Student: The target is the molybdopterin synthase sulfur carrier subunit from Bacteroidota: MDVILFGISREIVGMKKLTISTAENIQTVGALKQWMKQKYPQIEKLNSLAVAVDSEYADDDQTLVDENEVAIIPPVSGG

The starting binder is a nanobody, numbered sequentially: EVQLVESGGGLVQPGGSLRLSCTASGMFFEILTAGWYRQAPGNQRELAATITASEKTEYADSVKGRFTISRDKNTVYLQMNSLKPEDTAVYYCHLKIFDYGRKIFDYWGQGTQVTVSS

The two are predicted to dock like this:
């Protein structure tokens, strides 16, 4: 599953695109957020973190499949 | 706000090439999905090519192998090779853009004419 990173989240992860193995078994937007917070603890410092799935904002309960284009949308930070 | 500028259209002979450009400018936005659509007279607007933020591409069957979509920062390109009279249409850039105010917008270009004729 490919996760596209923007703004401060890109700086924290150090990548424009994060590829997550299907072995991690991330099935929802909420699970993705938790996985990212565990892998990259600085993510928890952000005031808010939104996720777009296939170019639309998604709730934490939304199911993810491998074909989805997932984007992490950090809060505005001025940098 | 975001401004969108298209360029690169024109008249070309069959077998020729053109490169379309679509540049988004402004502050505090990101392009999620970009694409080129085309509309010949009397027809509905149809997809020619799309590219995602991960640079995954899709093409209409009628243009596969001849057109290449790419993106660089805030500019989206369509390289059109081996052009045919059937490719004559108005080409529209389409961008799905988010601003950091958590809204996603669809932006359409005004269109650029591509004419393939002897």

What does the site look like?

Tutor: The target's strands carry hydrophobic I4, F6 and I73 and acidic D2 and E69. Its loops add S48, the stretch from D54 to Y57, E67, and P74 to V76. All structures and binding outcomes here are computed, not measured. Each candidate is compared with the template, the best design so far. That is initially the starting nanobody, which has no reliable pose.

Student: True or false: A to K at position 53, in CDR2, makes binding less tight.

Tutor: True, the prediction is weaker binding. Neither version docks convincingly, so contacts cannot say why.

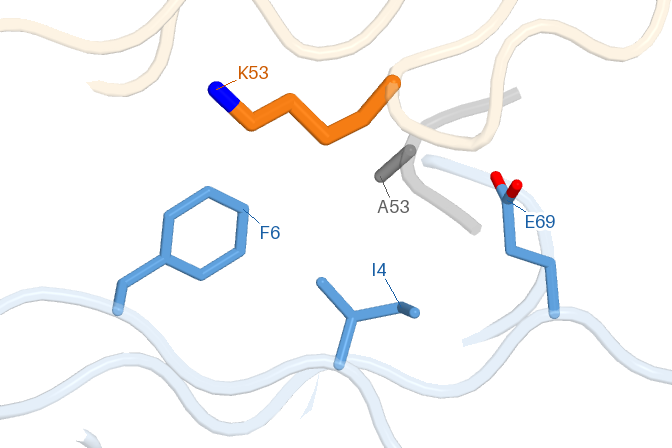
A to K at position 53 near target I4, F6 and E69, with the old side chain gray, the new orange and target residues blue. Each close-up shows one of several predicted models, with close polar atoms joined by dashes; the text counts only contacts that most of the models share.

Student: Would binding be better or worse after L to F at position 32, in CDR1, and K to T at 96, in CDR3?

Tutor: Worse, as modelled. The pose stays uncertain, and neither the added ring nor the lost charge can be singled out.

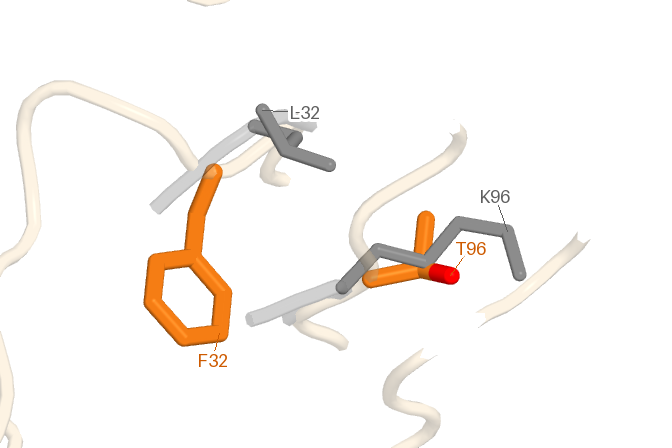
L to F at position 32 and K to T at 96, with no target residue close enough to draw.

Student: Does E to D at position 30, in CDR1, with A to V at 53 reduce binding?

Tutor: No, predicted binding holds. Still, with no settled pose, that says little about what either position tolerates.

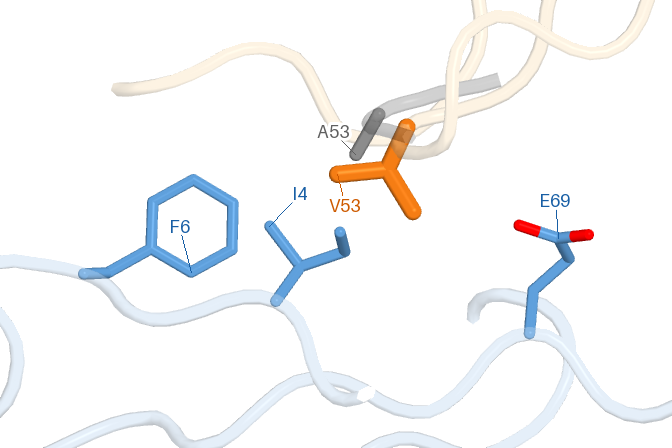
A to V at position 53, with target I4, F6 and E69.

Student: Do A to G at position 53, F to Y at 98 and R to F at 102 disrupt association?

Tutor: Yes, computed association suffers. These CDR2 and CDR3 mutations leave the placement unresolved, so the cause is unclear.

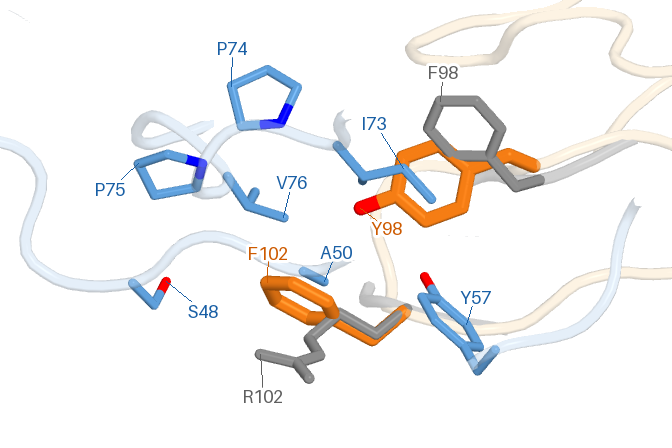
R to F at position 102 and F to Y at 98, with target residues including Y57, I73 and P74.

Student: True or false: S to D at position 54 with F to I at 98 binds less tightly than the template.

Tutor: True, by prediction. The candidate gains an acid and loses a ring, again without a trustworthy pose to explain the result.

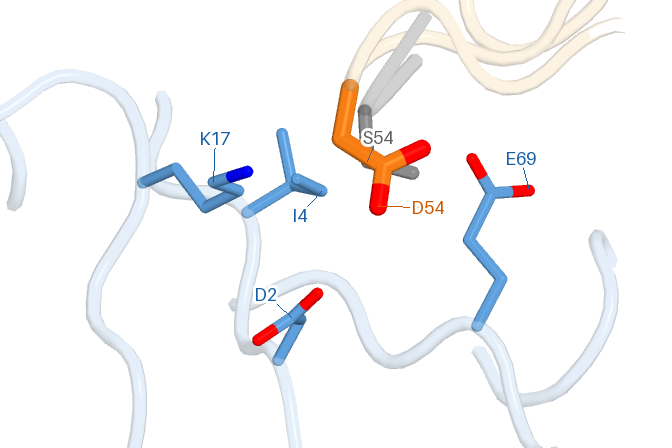
S to D at position 54, with target D2, I4, K17 and E69.

Student: Better or worse after L to I at position 32, T to E at 52 and S to T at 54?

Tutor: Worse, the model suggests. No dependable contacts emerge to separate the three mutations.

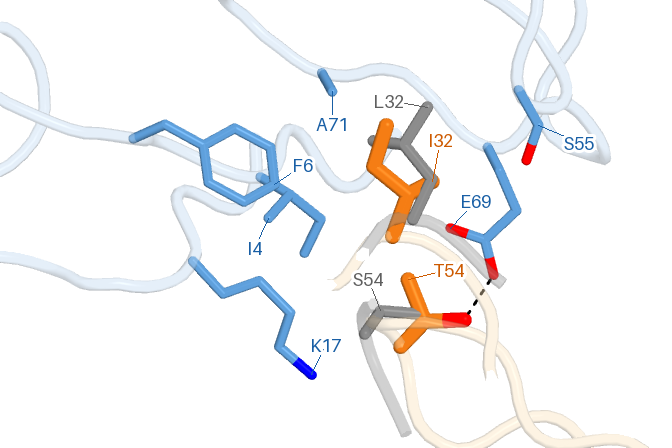
S to T at position 54 and L to I at 32, with target residues including F6, S55 and E69.

Student: Does T to R at position 52 reduce binding?

Tutor: No, it increases predicted binding, and a credible pose appears. Binder R52, in CDR2, forms a salt bridge with target D54 and rests against target E69. A long, positive side chain plausibly anchors this acidic patch as threonine cannot. This candidate becomes the template.

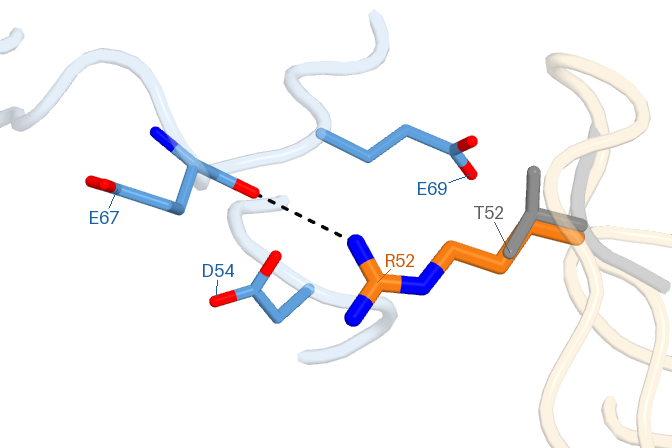
T to R at position 52, with target D54, E67 and E69.

Student: Does R to K at position 102 disrupt association?

Tutor: No, modelled association is about the same. Both side chains only graze target Y57, so in this pose there seems little to lose. The template keeps arginine.

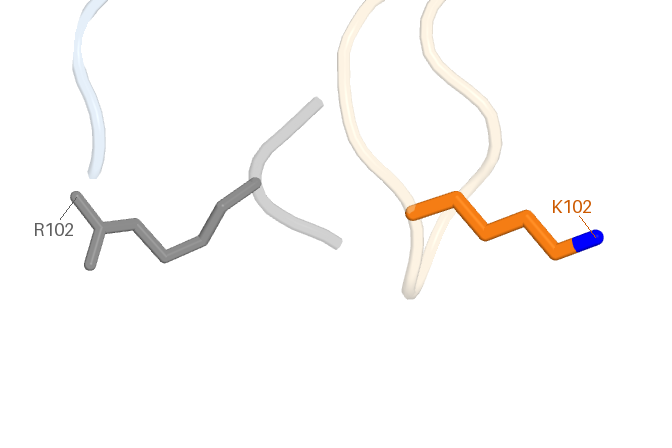
R to K at position 102, with no target residue close enough to draw.

Student: True or false: A to E at position 53 loosens binding.

Tutor: True, predicted binding weakens. Binder A53 sits against target I4 and makes a backbone hydrogen bond to target E69. With glutamate the pose becomes unreliable, perhaps because a larger, charged group fits poorly there.

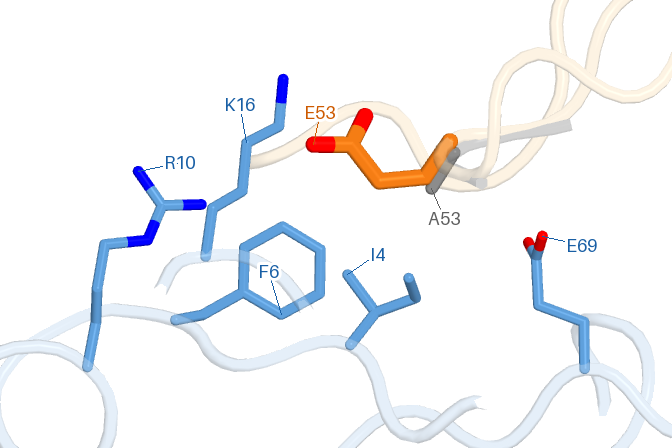
A to E at position 53, with target residues including I4, F6 and E69.

Student: Better or worse after K to R at position 56 and K to I at 103?

Tutor: Far better, as computed. In CDR2, K56 has no lasting contact, whereas R56 hydrogen-bonds to the backbone of target E67. In CDR3, K103 only brushes target Y57, whereas I103 bonds to it through its own backbone.

Binder R102 also gains hydrogen bonds to the backbones of target S48 and I73, and binder K96 meets target S55, though binder Y100 leaves target P74. CDR3 seems to settle differently, but neither mutation can claim the gain alone. Both enter the template.

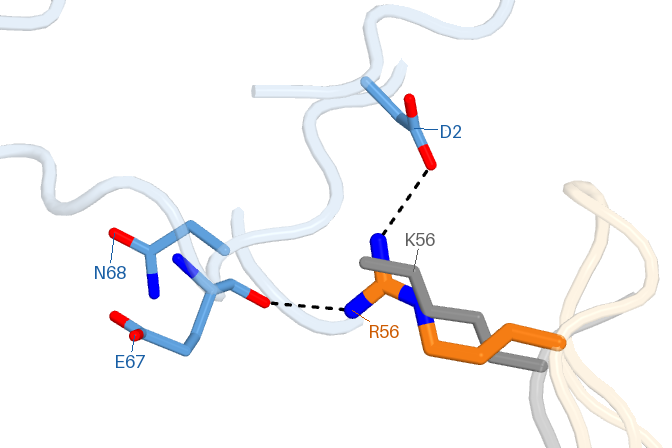
K to R at position 56, with target D2, E67 and N68.

Student: Do R to E at position 56, R to G at 102 and I to Q at 104 reduce binding?

Tutor: Yes, predicted binding falls sharply, and no reliable pose remains. In the template, R56 bonds to target E67, R102 reaches target S48 and I73 to P75, and I104 lies against target E56 and Y57. Reversing a charge near acids, removing a well-connected side chain and making a hydrophobic contact polar could each contribute.

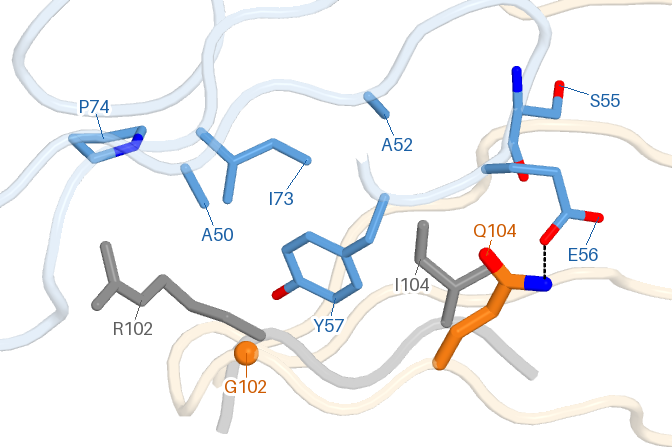
R to G at position 102 and I to Q at 104, with target residues including E56, Y57, I73 and P74.

Student: Does G to R at position 101 disrupt association?

Tutor: No, it is expected to stay similar. Neither residue holds a steady target contact, although neighboring R102 loses its bond to the backbone of target S48. The template is unchanged.

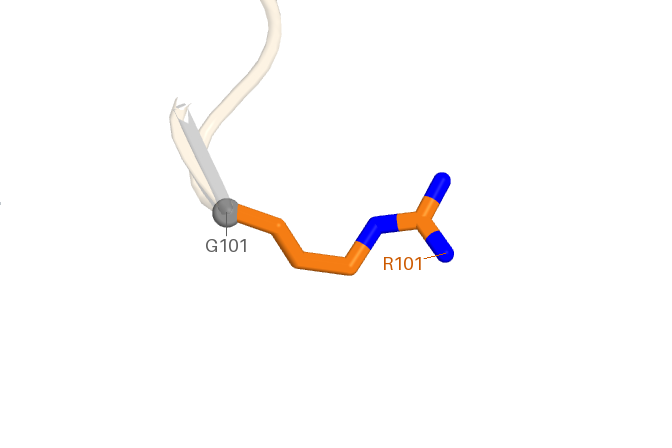
G to R at position 101, with no target residue close enough to draw.

Student: True or false: on this template, A to K at position 53 binds less tightly.

Tutor: True, far less tightly in the prediction. Alanine's fit against target I4 and backbone bond to target E69 give way to an uncertain pose. Both charges do badly here, suggesting a snug, nonpolar spot. That also fits valine's earlier neutral showing, though it comes with another mutation and no pose.

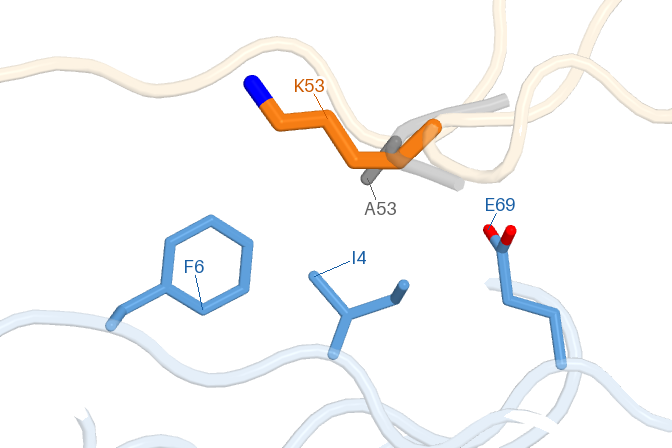
A to K at position 53, with target I4, F6 and E69.

Student: Better or worse after E to Y at position 30?

Tutor: Far worse, as modelled. Glutamate leans on target F6, and tyrosine touches both F6 and I73. But binder F98 loses target F6 while picking up target A50, and binder R102 loses hydrogen bonds to target S48 and the I73 backbone. The new ring probably crowds CDR3, costing more than it adds.

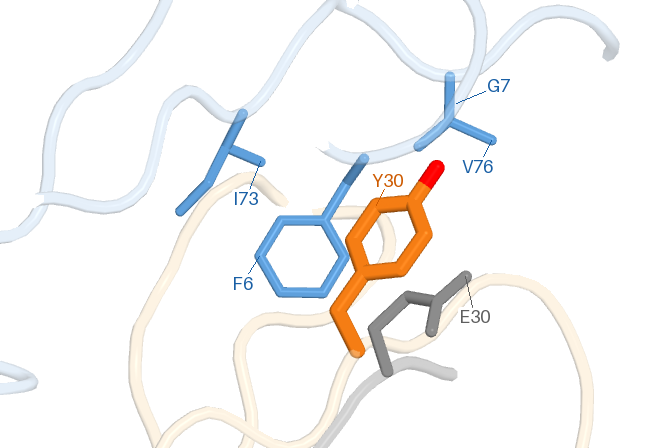
E to Y at position 30, with target F6, G7, I73 and V76.

Student: Do L to V at position 32, S to D at 54 and F to W at 98 reduce binding?

Tutor: Yes, computed binding drops steeply, and the pose becomes unreliable. Binder L32 and F98 normally share target F6, while binder S54 hydrogen-bonds to target E69. Valine may fall short, tryptophan may be too bulky, and aspartate may repel E69, but these effects cannot be separated.

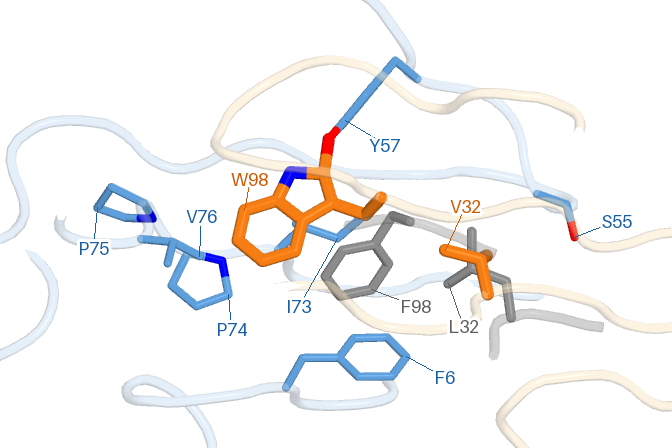
F to W at position 98 and L to V at 32, with target residues including F6, S55 and I73.

Student: Do T to N at position 33 and R to G at 102 disrupt association?

Tutor: Yes, modelled association weakens. Binder T33 hydrogen-bonds to target S55, which asparagine hardly reaches. Glycine keeps the backbone bond to target Y57 but loses arginine's hold on target S48 and I73 to P75. Binder I104 gains contact with target I73, apparently too little to offset the combined losses.

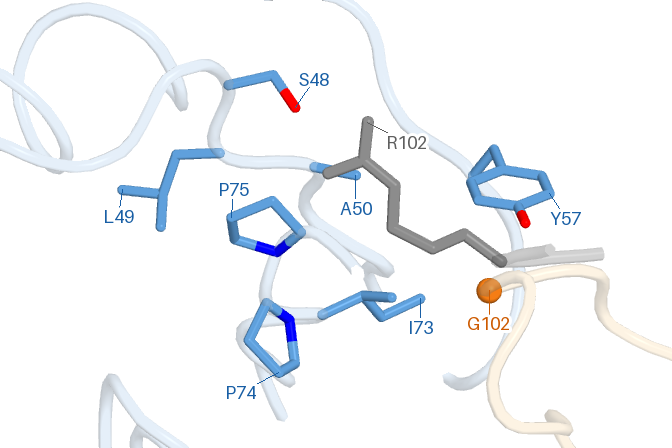
R to G at position 102, with target residues including S48, Y57, I73 and P74.

Student: True or false: F to Y at position 28, K to R at 96 and G to R at 101 loosen binding.

Tutor: False, tighter binding is predicted. In CDR1, Y28 gives up phenylalanine's contact with target V76. R96 stays against target S55, trading lysine's salt bridge with target E56 for a hydrogen bond to the S55 backbone. Position 101 still has no stable partner. Elsewhere, binder R56 gains a salt bridge with target E69, and binder I103 loses its bond to target Y57.

Arginine at 101 is neutral alone, which points toward the other mutations or the combination, though these mixed contacts do not fully explain the gain. All three are kept.

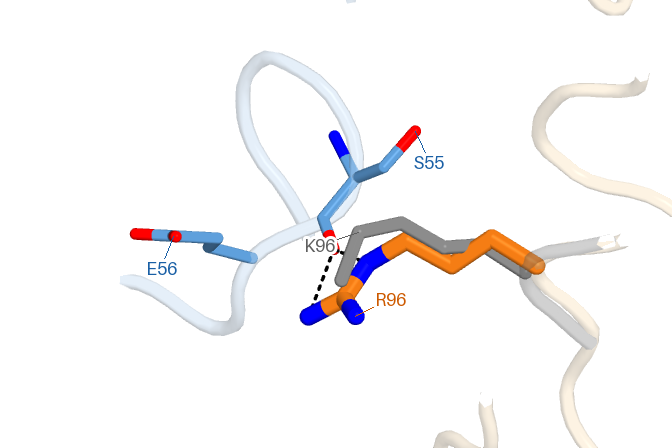
K to R at position 96, with target S55 and E56.

Student: Which design is best overall?

Tutor: That last candidate, with Y28, R52, R56, R96, R101 and I103: EVQLVESGGGLVQPGGSLRLSCTASGMYFEILTAGWYRQAPGNQRELAATIRASERTEYADSVKGRFTISRDKNTVYLQMNSLKPEDTAVYYCHLRIFDYRRIIFDYWGQGTQVTVSS

Its predicted binding is far better than the starting nanobody's, with moderate confidence in the interface.

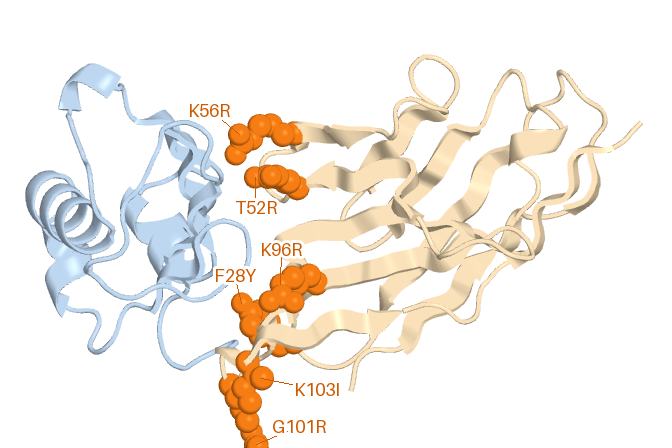
The final complex, target pale blue and binder pale orange, with side chains that differ from the start as orange spheres.

Student: So what does this target want from a binder?

Tutor: The predictions favor positive side chains facing its acids: binder R52 against target D54, and binder R56 against target D2, E69 and the E67 backbone. Between them, small A53 fits target I4, and S54 bonds to target E69.

They also favor binder L32 and F98 covering target F6, binder T33 and R96 hydrogen-bonding to target S55, and hydrophobic I104 on target Y57. Binder R102 supplies the reach and hydrogen-bond donors to span target S48 and I73 to P75.

The clearest things to avoid are a charge at binder position 53 and a bulky ring at 30. Acids at 52, 54 or 56 and glycine at 102 also look unfavorable, though that evidence comes only from combined mutations.